# Designing a minibinder against GreA

GreA is a bacterial transcription elongation factor that helps stalled RNA polymerase resume work. The site considered here spans a helical face and a neighbouring set of loops, and the binder is a three-helix protein of 82 residues.

Target sequence: MSTEYLTKQGFKKLQDELDMLRNVRRKEIAERLREAAENSLGEFVEDPEFEAAKNEQSFVEGRIKELEILLANATLIEEHKGRRKSDVVEIGSKVTIQQGRRKPEEYMIVGAAEANPREGKISHESPLGSALLGKKEGDKADIDAPSGAFSVKITKVI

Starting binder: GLTSDEQMRLYTREALEQAEDAVEMIAERMEETGNASEADKARFREAAGFVGEFRRRFDAGENVDASYRGLLRVPRELNKFI

Predicted complex (target, then binder):
Amino acid sequence: MSTEYLTKQGFKKLQDELDMLRNVRRKEIAERLREAAENSLGEFVEDPEFEAAKNEQSFVEGRIKELEILLANATLIEEHKGRRKSDVVEIGSKVTIQQGRRKPEEYMIVGAAEANPREGKISHESPLGSALLGKKEGDKADIDAPSGAFSVKITKVI
Amino acid sequence: GLTSDEQMRLYTREALEQAEDAVEMIAERMEETGNASEADKARFREAAGFVGEFRRRFDAGENVDASYRGLLRVPRELNKFI
Repeated sequence: MSTEYLTKQGFKKLQDELDMLRNVRRKEIAERLREAAENSLGEFVEDPEFEAAKNEQSFVEGRIKELEILLANATLIEEHKGRRKSDVVEIGSKVTIQQGRRKPEEYMIVGAAEANPREGKISHESPLGSALLGKKEGDKADIDAPSGAFSVKITKVI
Repeated sequence: GLTSDEQMRLYTREALEQAEDAVEMIAERMEETGNASEADKARFREAAGFVGEFRRRFDAGENVDASYRGLLRVPRELNKFI
């Protein structure tokens, strides 16, 4: 049983998807299956519409189960406003890193389900994210990732 | 409001864009480091190929619902590269 770390916004987004699948999509597919069974040409004729509905049912039920488990094991990430009592990097921290002479990069450490490079969100499970956890402002972190090895300095934690 | 089909398409488009962003970030990182192994490059190209084919099918209007769960797993695989 693993913990999923989600922001409040991320939790709501996944809950909305689950609600739509449970309350709307599942029912629509059940009706399609019922109609296909009533319109069967006979037990010896394959029904492409019935098979398509069965495939979609499998997808929807699988996704519902994934979301139910994910949300049941979710821990909400607390967001911090400005200065922190501790400068230790943890899940939910915003971390500024400096790699050599490159422009500083800012990342928020999040759960795998919310990782989004465009938004500056990296997973705590990634090589970069895991190397930053537990570090403090001023520390160096060495990252050994499949995309290549590099080192960074942590210049700010909030 | 939106139909359930329209909502699924929006969820799918967002997941696809996130996967594409991850592919781009990793490609840039591999170029910058210059020291990724050939095995890791091959694994990355396989994942990037899946995302590209998904984009083609999605833009062509093909039904990709059965592939949606597979698409959602791609960011986790790609996060191992970062």

All structures and changes in binding described here come from computation rather than measurement. Each mutant is compared with the parent sequence, the best design up to that point.

## Asp21→Tyr and Phe81→Leu

In the prediction, these mutations seem not to matter for binding. Binder Tyr21 keeps the packing on target Arg118 and adds Pro117. Near the binder's C-terminus, Leu81 packs on target Pro146 and hydrogen-bonds to Ser147 through its backbone, as phenylalanine does. The parent sequence stays.

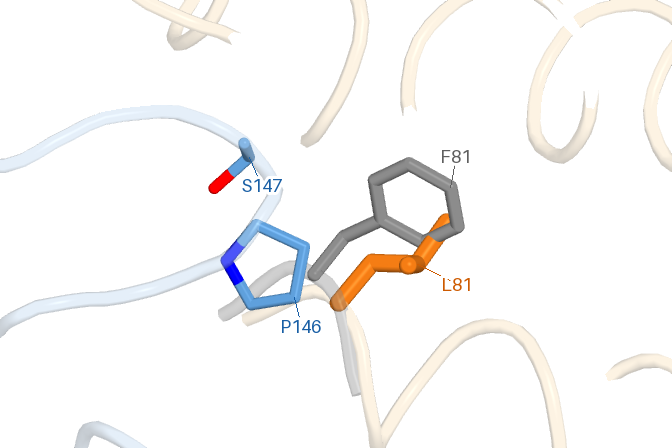
Phe81→Leu beside target Pro146 and Ser147, with the old side chain gray, the new one orange and target residues blue. Each close-up shows one of several predicted models, with close polar atoms joined by dashes; the text goes by what most predictions agree on, which may be fewer bonds.

## Ser4→Ala, Asn35→Thr and Asp40→Ser

This combination appears detrimental to predicted binding and is dropped. Binder Ser4, in the first helix, hydrogen-bonds to target Arg25 and Glu28, whereas alanine lacks a hydroxyl and only packs on Arg25, a plausible cost. Binder Thr35 loses packing on target Gly148, while Ser40 gains a hydrogen bond to the backbone of target Pro146.

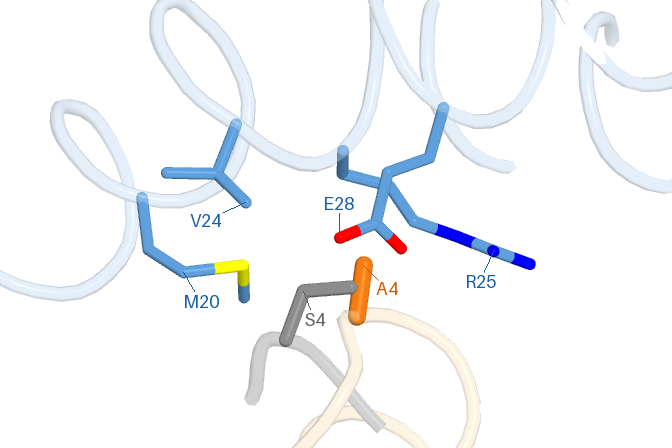
Ser4→Ala with target Met20, Val24, Arg25 and Glu28.

## Glu14→Trp and Phe81→Ser

The calculation places this mutant far below the parent sequence. Binder Trp14 replaces a salt bridge to target Lys13 with simple packing. Ser81 keeps the backbone bonds to target Ser147, but offers Pro146 much less nonpolar surface than a ring does. Either change could be responsible.

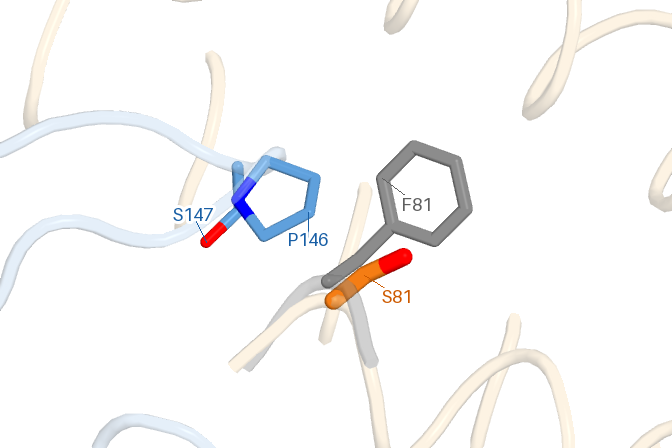
Phe81→Ser with target Pro146 and Ser147.

## Ile26→Val and Lys80→Met

This form of the binder is predicted to grip the target more tightly, and becomes the parent sequence. Binder residue 26 only grazes target Ser147 before and after. In the third helix, Lys80 hardly reaches target Pro127 and Pro146, whereas Met80 settles against Glu125 and Ser126. A flexible, uncharged side chain may fit this loop better, although the two mutations are not tested separately.

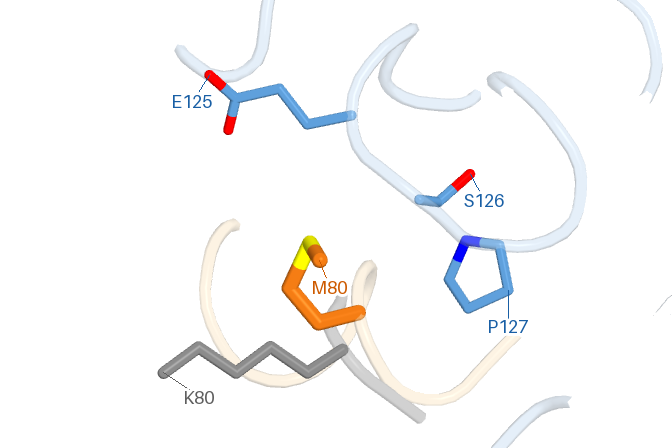
Lys80→Met with target Glu125, Ser126 and Pro127.

## Met30→Tyr and Asn79→Ile

These mutations seem to hurt binding in the model and are discarded. Binder Tyr30 rests on target Ser147, as methionine does. Ile79 leaves target Ser123 for Ala115, Pro117, Ile122 and Ser126, while binder Arg29 loses its packing on Ser147. A wider spread of contacts does not guarantee a better prediction.

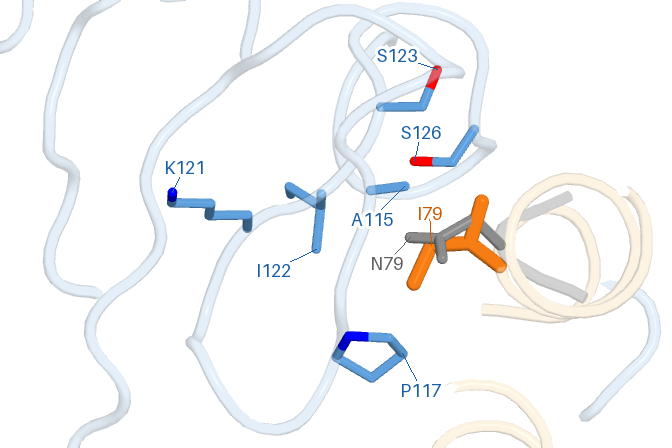
Asn79→Ile with target Ala115, Pro117, Ile122, Ser123 and Ser126.

## Thr33→Ser and Asn35→Thr

The pair appears inconsequential for predicted binding, so the parent sequence stays. At the end of the binder's first helix, Ser33 keeps threonine's hydrogen bond to the backbone of target Ser147 but loses packing on Gly148. In the following loop, Thr35 gives up asparagine's bond to target Ala149.

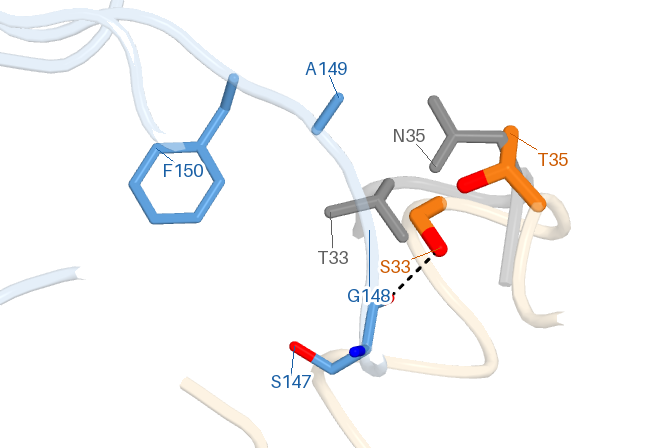
Thr33→Ser and Asn35→Thr with target Ser147, Gly148, Ala149 and Phe150.

## Asp5→Gln and Ile82→Thr

Modelling puts this mutant below the parent sequence. Neutral Gln5 cannot form the salt bridge that binder Asp5 makes with target Arg25, a loss that may outweigh relief from the like charge of target Glu56. The binder's terminal residue keeps its backbone bond to target Leu128 as threonine.

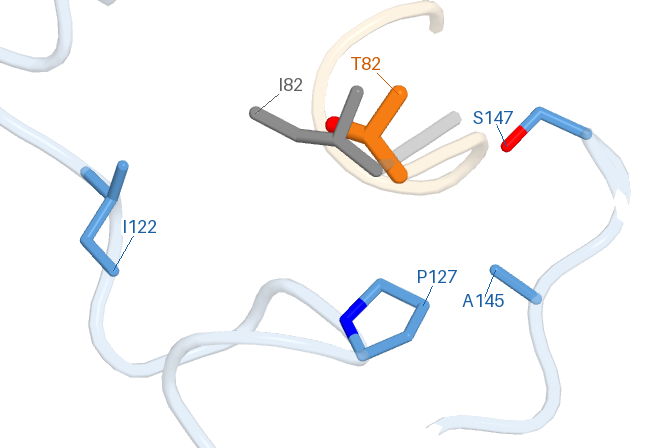
Ile82→Thr with target Ile122, Pro127, Ala145 and Ser147.

## Met30→Thr and Arg73→Val

This form is expected to hold the target about as tightly as the parent sequence, which stays. Binder Thr30 largely withdraws from target Ser147, and Val73 loses arginine's marginal contact with target Glu66. Meanwhile, binder Glu24 and Glu28 replace Asp21 as salt-bridge partners of target Arg118, which may compensate.

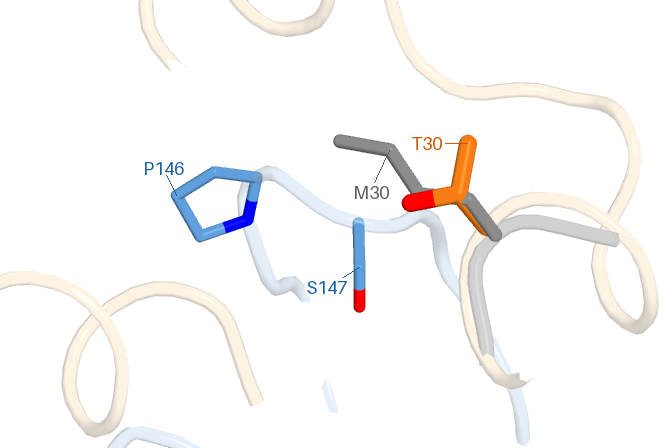
Met30→Thr with target Pro146 and Ser147.

## Arg29→Ala and Glu32→Lys

These mutations seem to make little difference to computed binding and are not kept. Binder Ala29 loses a salt bridge to target Glu105, a hydrogen bond to Tyr107 and packing on Ser147 and Phe150. Lys32, however, turns a like-charge approach to Glu105 into a salt bridge. The positive charge moves roughly one helical turn, and the effects may cancel.

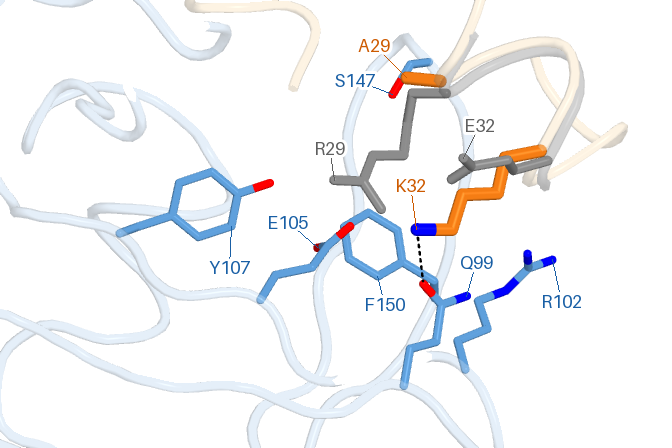
Arg29→Ala and Glu32→Lys with target Arg102, Glu105, Tyr107, Ser147 and Phe150.

## Asp21→Pro, Val26→Asp and Asn79→His

The trio appears harmful to predicted binding and is dropped. Binder Pro21 loses a salt bridge to target Arg118, and proline tends to disrupt a helix. Asp26, still only grazing target Ser147, puts a charge at a formerly hydrophobic position. His79 moves from target Ser123 to Pro117. The cost cannot be assigned to any one mutation.

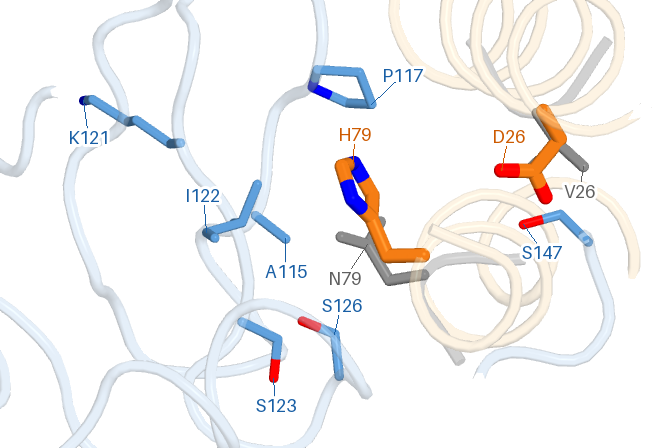
Asn79→His and Val26→Asp with target Ala115, Pro117, Ser123, Ser126 and Ser147.

## Glu32→Asp and Leu72→Phe

The prediction places this mutant about level with the parent sequence, which stays. The shorter binder Asp32 draws back from both target Arg102 and the like-charged Glu105. In the third helix, Phe72 packs on target Arg63 just as leucine does.

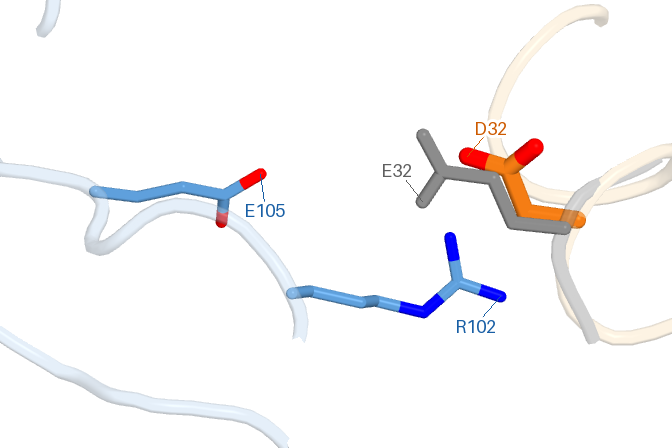
Glu32→Asp with target Arg102 and Glu105.

## Asp65→Ser, Asn79→Leu and Ile82→Phe

This form is predicted to grip less tightly and is discarded. Binder Ser65 exchanges repulsion from target Glu56 for a hydrogen bond, but loses packing on Phe59. Leu79 leaves target Ser123 for Ala115 and Pro117, and Phe82 keeps the backbone bond to target Leu128. Every mutant so far that replaces binder Asn79 fares worse, though always with other mutations present.

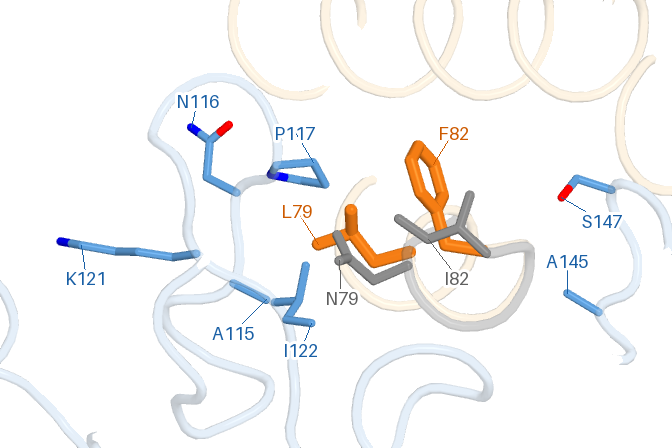
Ile82→Phe and Asn79→Leu with target Ala115, Pro117, Ile122, Ala145 and Ser147.

## Thr12→Gln and Asp65→Asn

These mutations seem to help modelled binding, and both enter the parent sequence. Binder residue 12 has no lasting target contact in either form. At the start of the third helix, Asn65 removes the negative charge beside target Glu56, hydrogen-bonds to it and, unlike serine, preserves packing on Phe59. Binder Asn63 also gains a bond to Glu56. A neutral amide of aspartate's size plausibly explains the gain.

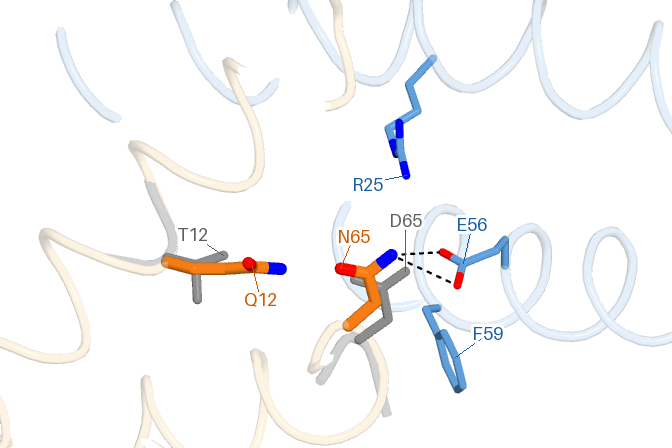
Asp65→Asn and Thr12→Gln with target Arg25, Glu56 and Phe59.

## Met30→Leu, Tyr68→Asp and Phe81→Val

This combination appears strongly detrimental to predicted binding and is dropped. Binder Asp68 loses tyrosine's hydrogen bond to target Glu17 and its packing on Arg63, and the nearby bonds from binder Asn63 and Asn65 to target Glu56 disappear. Leu30 still meets target Ser147. Val81 keeps its backbone bonds but, like serine, may be too small to cover target Pro146 well.

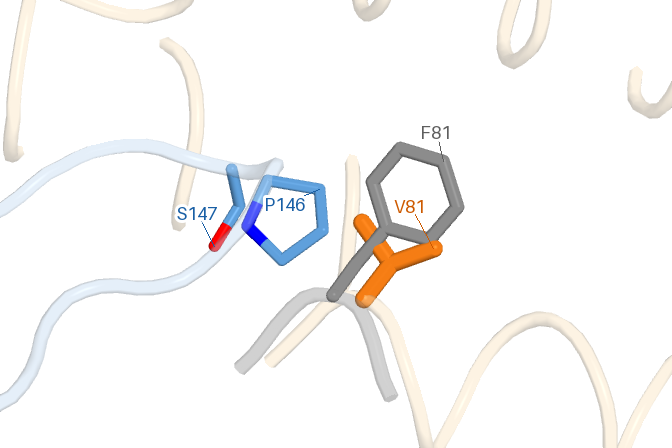
Phe81→Val with target Pro146 and Ser147.

## Ser4→Gln and Phe81→Tyr

The calculation ranks this mutant below the parent sequence. Binder Gln4 packs on target Val24 and Glu28 but, like alanine, forfeits serine's hydrogen bonds. Tyr81 reproduces phenylalanine's contacts, so position 4 offers the more visible explanation, though the added hydroxyl could also cost something.

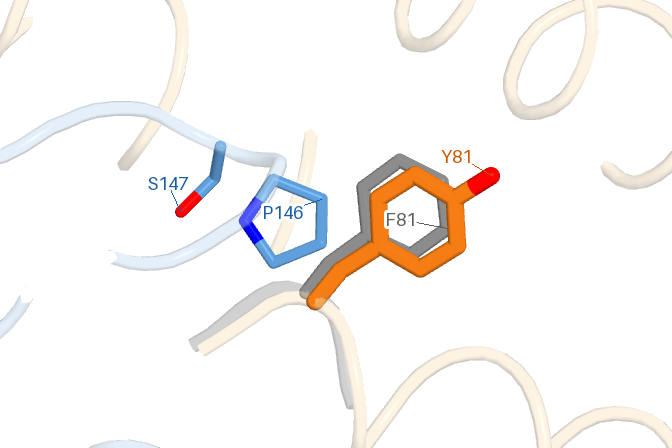
Phe81→Tyr with target Pro146 and Ser147.

## Glu24→Trp and Ala36→Ile

This form is expected to bind about as tightly as the parent sequence, which stays. Binder Trp24 gives up a salt bridge to target Arg118, while Ile36 extends its loop's packing from target Ser147 to Pro146. Gain and loss may balance.

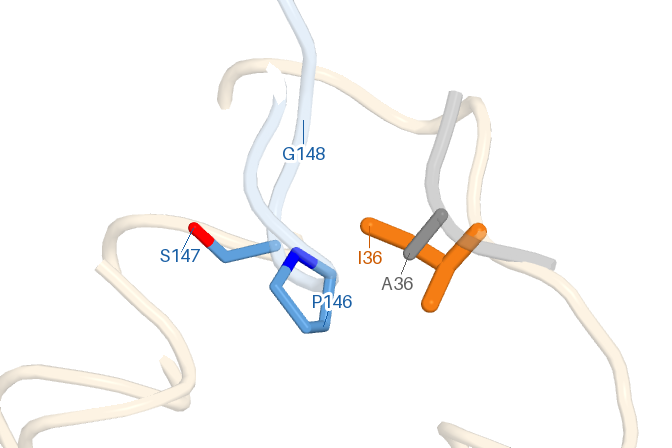
Ala36→Ile with target Pro146, Ser147 and Gly148.

## Asn35→Thr, Ser67→Phe and Pro75→His

These mutations seem to help predicted binding, and all are carried forward. Binder Thr35 keeps the bond to target Ala149 but loses packing on Gly148. Phe67 makes no stable target contact, nor does the serine it replaces, and His75 only brushes target Ala115. Binder Asn79 shifts from target Ser123 to Pro117, where Ile82 joins it. The contacts do not clearly explain the gain, and Thr35 also occurs in mutants that fare the same or worse. Removing proline may relax the third helix.

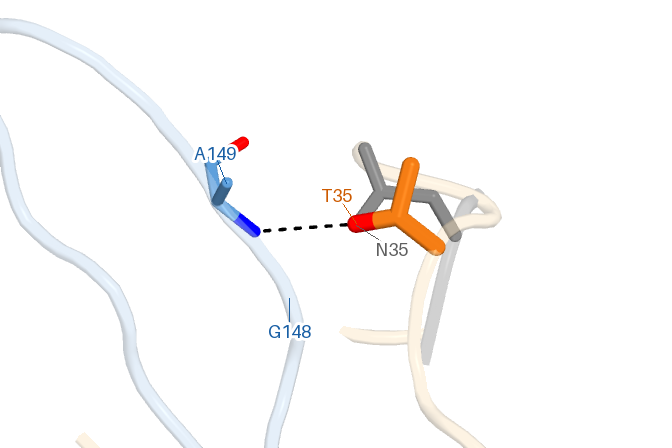
Asn35→Thr with target Gly148 and Ala149.

## The resulting binder

This last mutant is the best overall, with a confidently modelled interface and predicted binding far better than at the start. It carries Thr12→Gln, Ile26→Val, Asn35→Thr, Asp65→Asn, Ser67→Phe, Pro75→His and Lys80→Met.

Final binder: GLTSDEQMRLYQREALEQAEDAVEMVAERMEETGTASEADKARFREAAGFVGEFRRRFDAGENVNAFYRGLLRVHRELNMFI

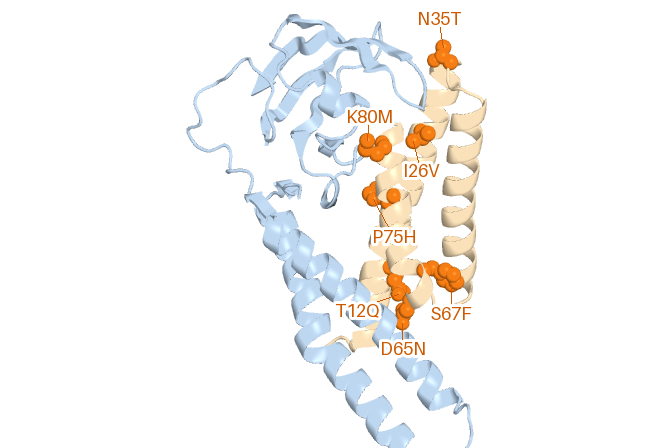
The final complex, with the target pale blue, the binder pale orange and side chains that differ from the start as orange spheres.

## What GreA asks of a binder

Because the mutations come in groups, preferences at single positions are inferences. On the target's helical face, the predictions favor a small hydrogen-bonding side chain at binder position 4, acids at 5 and 14 opposite target Arg25 and Lys13, a neutral amide at 65 beside target Glu56 and Phe59, and tyrosine at 68 between target Glu17 and Arg63. Binder Met8 and Tyr11, never varied, pack on target Met20.

At the target's loops, they favor methionine at binder position 80 against Glu125 and Ser126, asparagine at 79, and a sizeable hydrophobic residue at 81, phenylalanine or perhaps leucine, over target Pro146. Binder positions 29, 30, 32 and 33 appear more tolerant.

The predictions argue against small side chains at 81, larger or hydrophobic replacements for Asn79, acids at 65 or 68, and proline within a binder helix.